Q: Which surface does this minibinder cover? Its target is a MAPEG family protein from leotiomyceta.

Target: MSTLLVNKPLLGPLVGLNAWTFAMEALLYIRRTPALSKYGVTFDPNTVKQQKAEKLPPFVQWPADNFNNLMEQPTQFYAVLLGLSLLDVKDKTTVRLAWGYVGLRVLHSLIHVTTNNVLLRFPVFATSSVVLLGMTAKAAWELFF

Starting binder: LSPAEERIADIIVDIFADDDDKGFVRGLAYLMLSIMRARKEAVDNAGEEELEEIYELLDDPSN

The two are predicted to dock like this:
Amino acid sequence: MSTLLVNKPLLGPLVGLNAWTFAMEALLYIRRTPALSKYGVTFDPNTVKQQKAEKLPPFVQWPADNFNNLMEQPTQFYAVLLGLSLLDVKDKTTVRLAWGYVGLRVLHSLIHVTTNNVLLRFPVFATSSVVLLGMTAKAAWELFF
Amino acid sequence: LSPAEERIADIIVDIFADDDDKGFVRGLAYLMLSIMRARKEAVDNAGEEELEEIYELLDDPSN
């Protein structure tokens, strides 16, 4: 019986990004909750979405946009990272790509929640997507060759 | 690729690749650089109305 030991070098990036995502959820509440009161947003489910768009300054919503972004593409990252762990992929290149993804997503978040400068945010996102593609290619190679 | 882009690719390979993976990582670097070049060319060649559309696409919170 082969061991079902988890590939520990890839679990670091997994935990790291998940922890970052919780931190960004906290930032969302810290920034938006006081602003809802300050700008008079009421909690009528038929109108609250429109009220947020009309009453809140855009920067108040950037942490929410960032958190939603972290809940989108990184689902692929978590899946492929677990797949790489199950395939017992241990090479340093793959571990570095995984940490690179985490670093790029941290940088992406910091740009998103501070200035939301699209000229900086998009290149960081695109680079993270290429890194994720590389991790996916590694998983595909190991699975089929 | 320009000399500056080749230098960026060299740096990326040095940071991420083991000896056996240099070609693989260089391929990823080239893909990333070609995406950046395509964006720059789209912006450089765009008329005023097209620029507004490009910025709206880039400003998508999903990016």

A: It covers a largely hydrophobic helical face, including L97, F122 and V130, with polar residues at either end. The binder ends at residue 63, so every higher number here belongs to the target. All structures and binding effects come from computational modelling, not measurement.

Q: What does the first step, F16N+D59H, do?

A: The modelled interface deteriorates sharply. F16 lay against R96 and L97, and D59 formed a salt bridge with R121. The variant cannot be placed reliably, and either loss could be responsible.

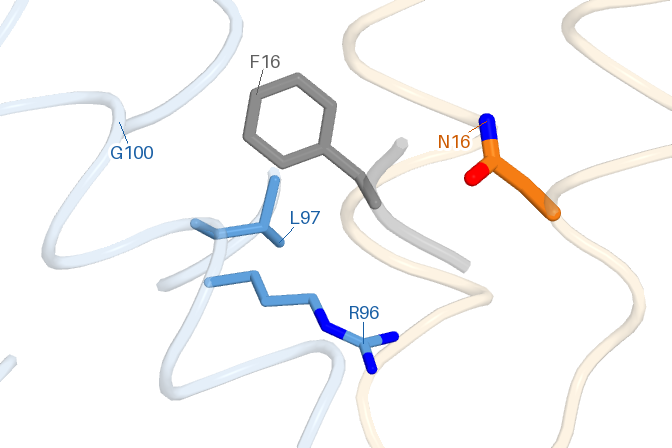
F16N overlaid on the earlier pose near R96, L97 and G100, with the old side chain gray, the new orange and target residues blue. Each close-up shows one of several predicted models, with close polar atoms joined by dashes; the text counts only contacts that most of the models share.

Q: And F16E+D60Q?

A: It is predicted to bind far worse, with no dependable placement. D60 bonded to R121 through the backbone, and a charge at 16 probably suits the greasy L97 poorly.

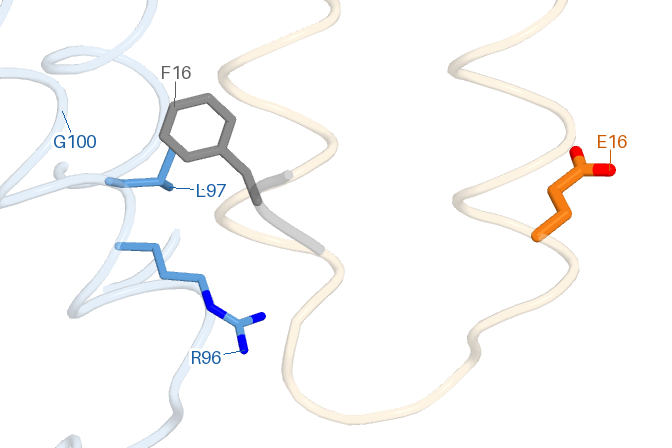
F16E overlaid on the earlier pose, beside R96 and L97.

Q: What about F16V+N63H?

A: It underperforms in silico. V16 still reaches L97, but H63 loses the backbone hydrogen bonds to N69, H108 and R121, suggesting a loosened C-terminal tail.

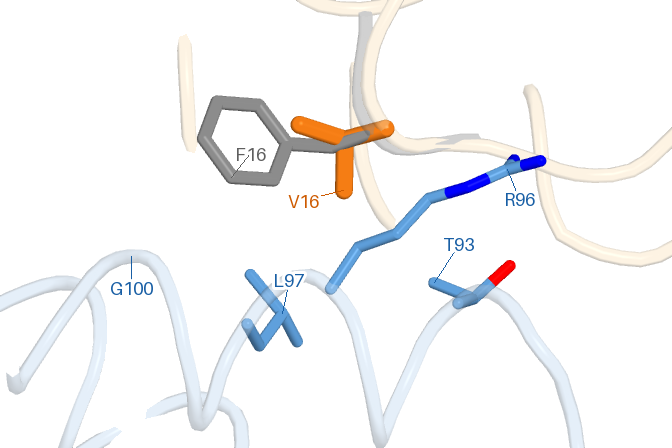
F16V with T93, R96 and L97.

Q: How does L28F+Y55S+D60F fare?

A: It is computed to be highly unfavorable, and its position is uncertain. L28 nestled among L97, V130 and G134, where a ring may be too bulky, though the other replacements could contribute.

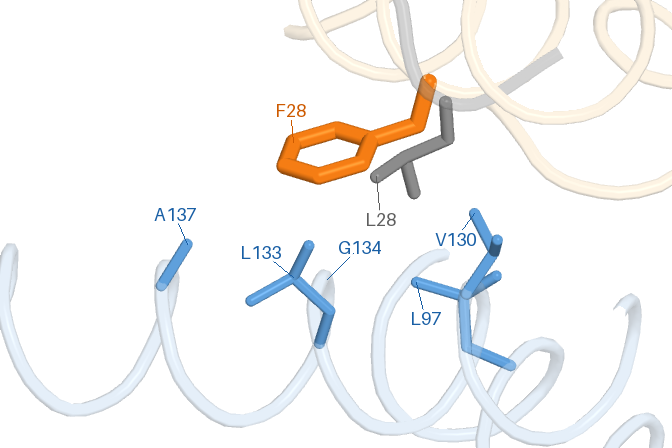
L28F among L97, V130 and G134.

Q: And M32L+P61Q+S62V?

A: This is expected to hurt, so the starting design stays. V62 gains contact with R121, F122 and F125, but Q61 loses D65 and N69, and N63 loses its bonds to H108 and R121, apparently a poor trade.

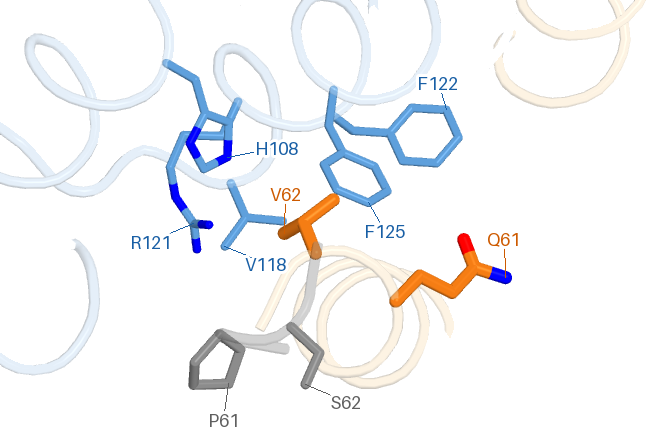
S62V and P61Q near R121, F122 and F125, with the old binder overlaid on the new pose.

Q: What happens with R39T+V43I?

A: The modelled interface improves, making this the best design so far. In the second helix, R39 lay against F122 and P123; T39 only grazes F122, while I43 brushes L119. Removing a charge from this nonpolar patch may help.

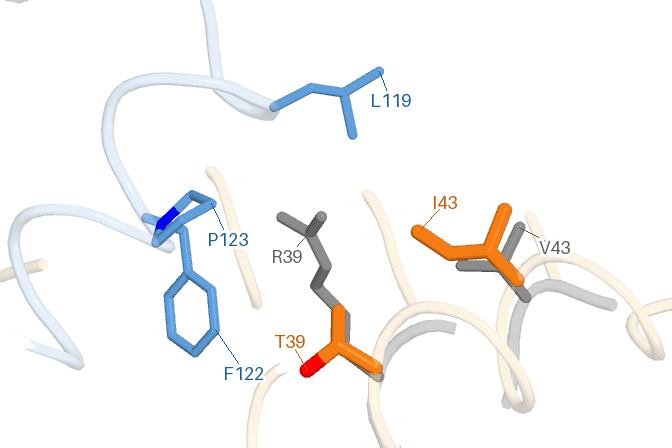
R39T and V43I with L119, F122 and P123.

Q: Building on that, what of F24S+L28I+I35W?

A: Predicted binding is much worse, with no trustworthy arrangement. Serine removes the ring that covered G134, A137 and K138, and tryptophan may crowd A126 and V130, but no replacement is isolated.

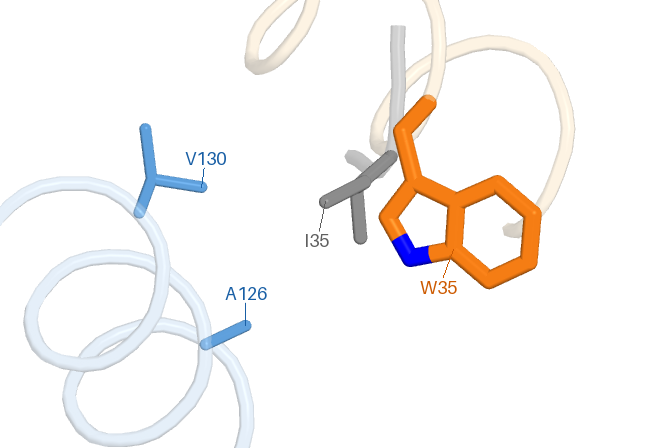
I35W overlaid on the earlier pose, near A126 and V130.

Q: And L28W+L58F+D59E?

A: It underperforms badly in silico and cannot be positioned with confidence. All three side chains grow, perhaps overfilling the spaces where L28 met V130, L58 met F122 and D59 met R121.

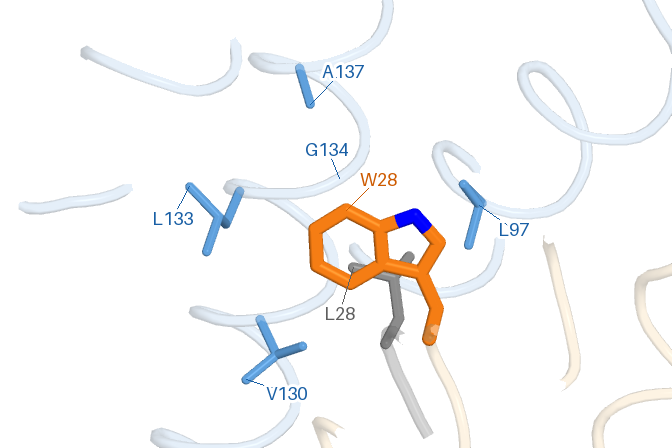
L28W among L97, V130 and G134.

Q: What does I15A+I43V+E53K do?

A: The prediction is essentially unchanged, and the replacements are not kept. These positions make little or no target contact. Tolerating valine at 43 again hints that R39T mattered more in the earlier gain.

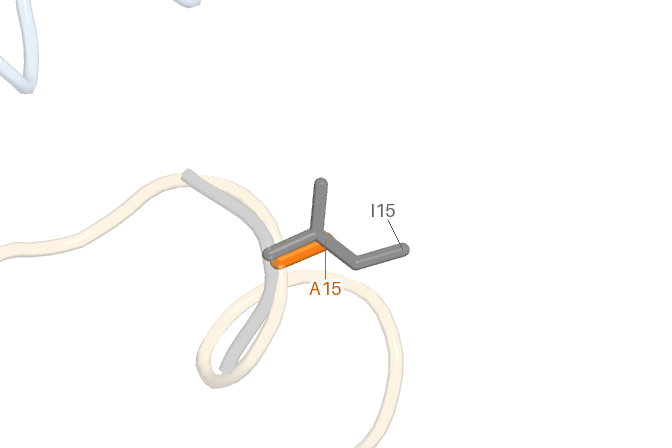
I15A, with no target residue close enough to draw.

Q: How about M36F+S62V?

A: It is computed to be favorable and becomes the best design so far. F36 keeps the contact with P123, V62 keeps the backbone bond to N69 but loses E72, and I35 now meets F122. A ring may suit the proline, though either replacement could deserve the credit.

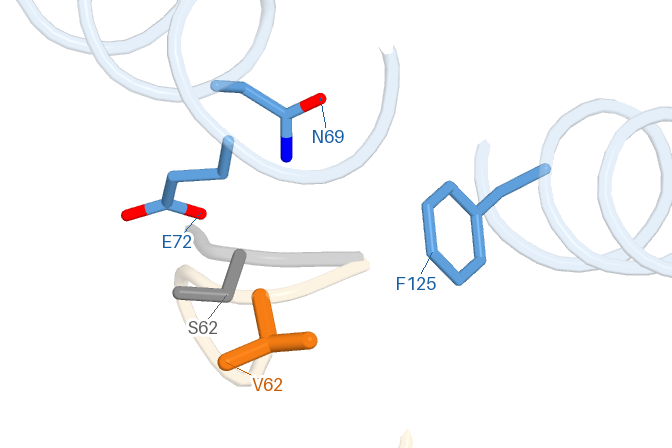
S62V with N69, E72 and F125.

Q: From there, M32A+I43V+D60E?

A: The modelled interface deteriorates greatly. E60 bonds to N69 and H108 and pairs with R121, but P61, V62 and N63 lose backbone bonds to N69 or H108. The longer acid seems to displace the tail.

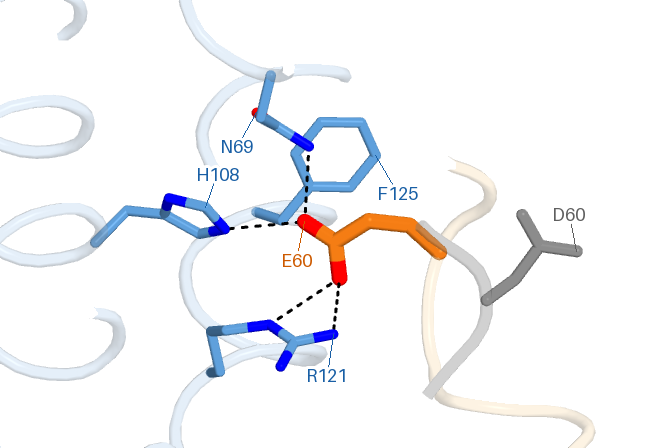
D60E with N69, H108, R121 and F125.

Q: And M32R+E52A?

A: It is predicted to bind worse. R32 reaches V130 as well as T127, but D21 loses its salt bridge to K138, and F24 leaves A137 and K138. Accommodating arginine may shift the helix.

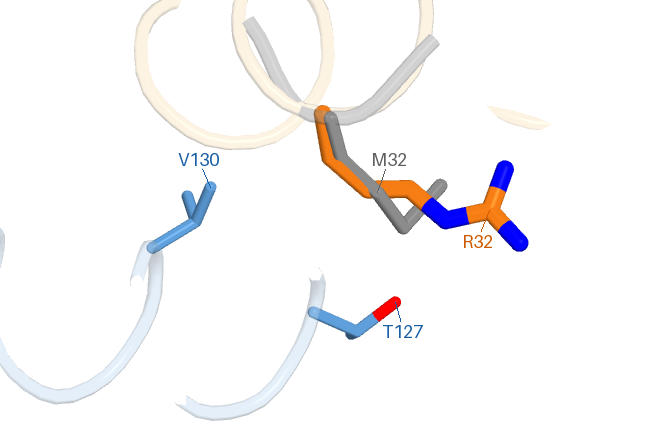
M32R beside T127 and V130.

Q: What about L28I+M32L?

A: This is expected to hurt considerably. I28 retains G134 but loses L97 and V130, and the K138 contacts again disappear, although L32 gains V130. Isoleucine branches nearer the backbone and may lack leucine's reach.

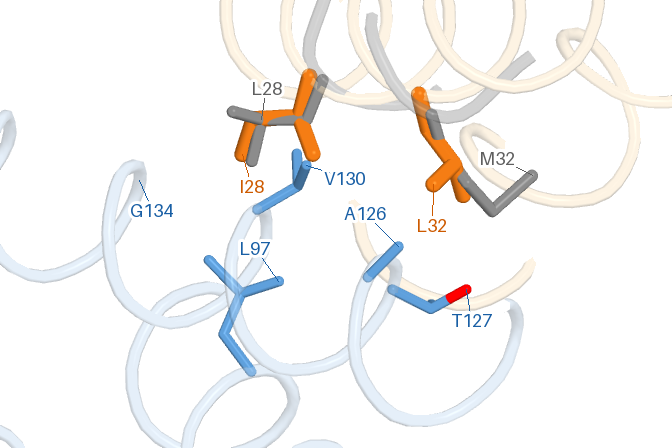
L28I and M32L with L97, T127, V130 and G134.

Q: And I15E+D21Q+L28N?

A: It is computed to be very unfavorable, leaving the placement unresolved. Q21 lacks the charge that paired with K138, and N28 puts a polar group at a hydrophobic site; both are plausible costs.

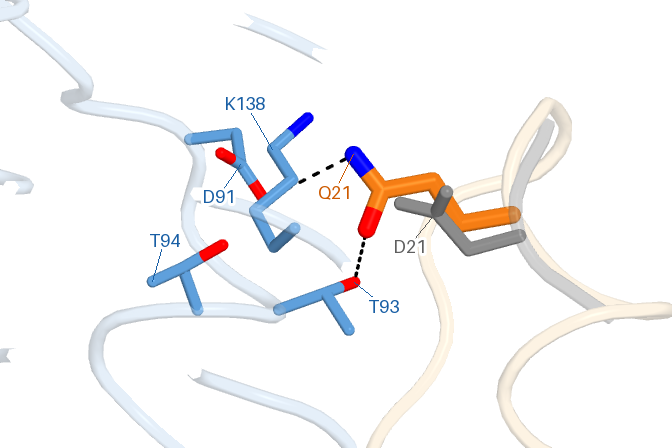
D21Q near D91, T93 and K138.

Q: How does A17L+N63I do?

A: It underperforms by a wide margin in silico. I63 still touches F122 and F125, but positions 60 and 63 lose backbone bonds to R121, and D18 loses one to T93. Both ends of the interface may be disturbed.

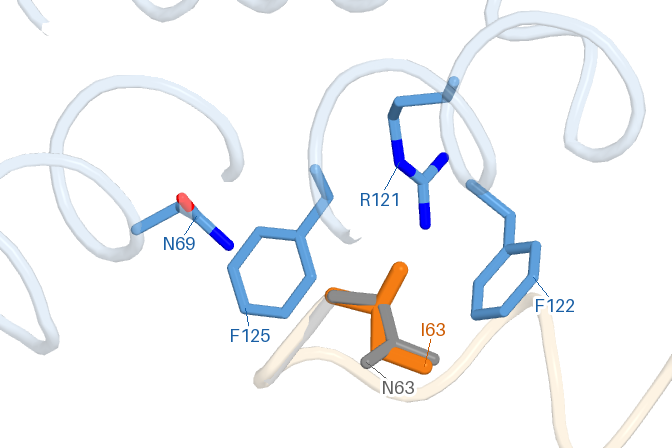
N63I with N69, R121, F122 and F125.

Q: And L31M+N63V?

A: The modelled interface deteriorates. M31 keeps V130, while V63 loses the backbone bond to H108 and I35 leaves F122. New contacts elsewhere apparently do not compensate.

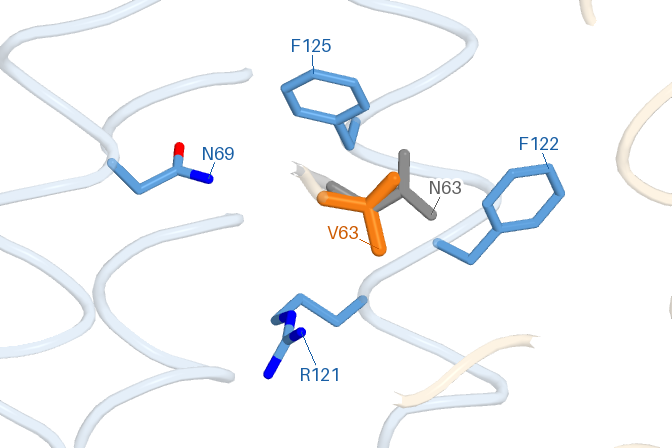
N63V with N69, R121, F122 and F125.

Q: What comes of F16E+L28G+Y55L?

A: Predicted binding falls steeply, and no reliable complex emerges. F16 and L28 both rested on L97, and Y55 on L119, so this step probably strips away too much hydrophobic surface.

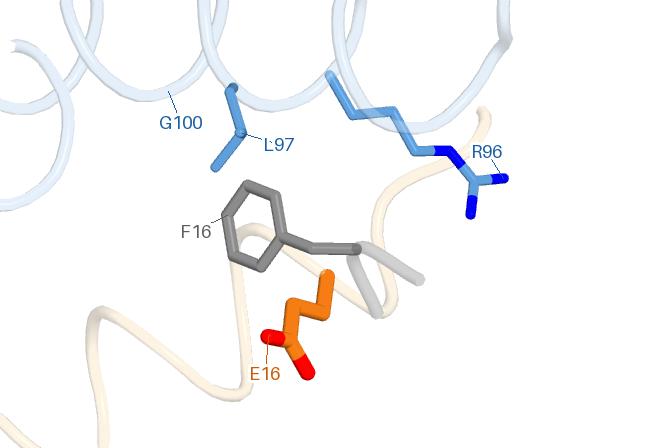
F16E overlaid on the earlier pose, near R96 and L97.

Q: And F16Y+L28W?

A: This is expected to hurt severely, with the binder's position again unclear. Crowding around L97 and V130 would fit the earlier steps with rings at 28, though tyrosine's hydroxyl could also matter.

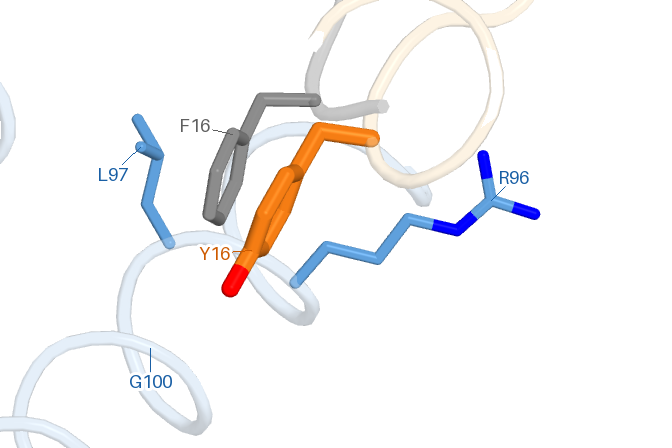
F16Y with R96, L97 and G100.

Q: What about A4E+P61I+V62S?

A: It outperforms the best design so far in silico and is kept. I61 trades a backbone bond to N69 for contact with F122 and F125. S62 now bonds to H108 and R121, where N63 loses its bonds, and N63 gains one to H112. E4 makes no lasting contact, so the rearranged tail is the likelier cause.

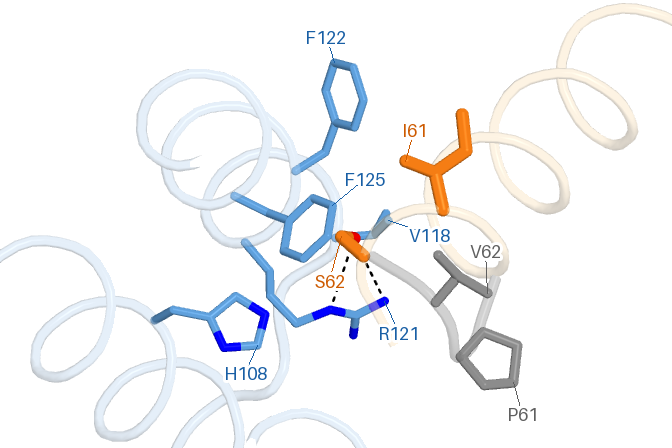
V62S and P61I near H108, R121, F122 and F125, with the old binder overlaid on the new pose.

Q: Which design is best overall?

A: That one, which carries A4E+M36F+R39T+V43I+P61I. It is predicted to bind far better than the start, with a confidently modelled interface.

Final binder: LSPEEERIADIIVDIFADDDDKGFVRGLAYLMLSIFRATKEAIDNAGEEELEEIYELLDDISN

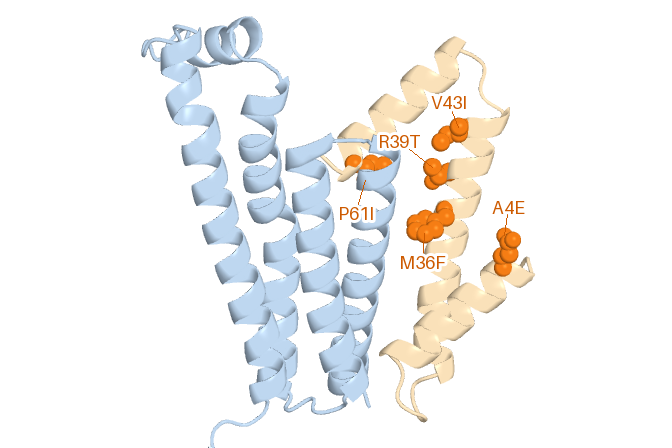
The final complex, with the target pale blue, the binder pale orange and side chains that differ from the start as orange spheres.

Q: So what does this target want from a binder?

A: The predictions favor a closely fitted hydrophobic center: F16 against R96 and L97, L28 between L97 and V130, and F24 over G134 and A137. Beside it, they favor the acids D18 and D21, facing R96 and K138. Around F122, P123 and F125, they favor uncharged side chains such as I35, F36, T39 and I61, with D59 pairing with R121 and the small polar residues S62 and N63 supplying hydrogen bonds.

Every step that replaces F16, L28 or N63 fares worse in the modelling, though always alongside other replacements. With that caveat, the predictions favor avoiding polar groups at 16, changes of size or shape at 28, and new contacts that cost the tail its backbone bonds without replacing them.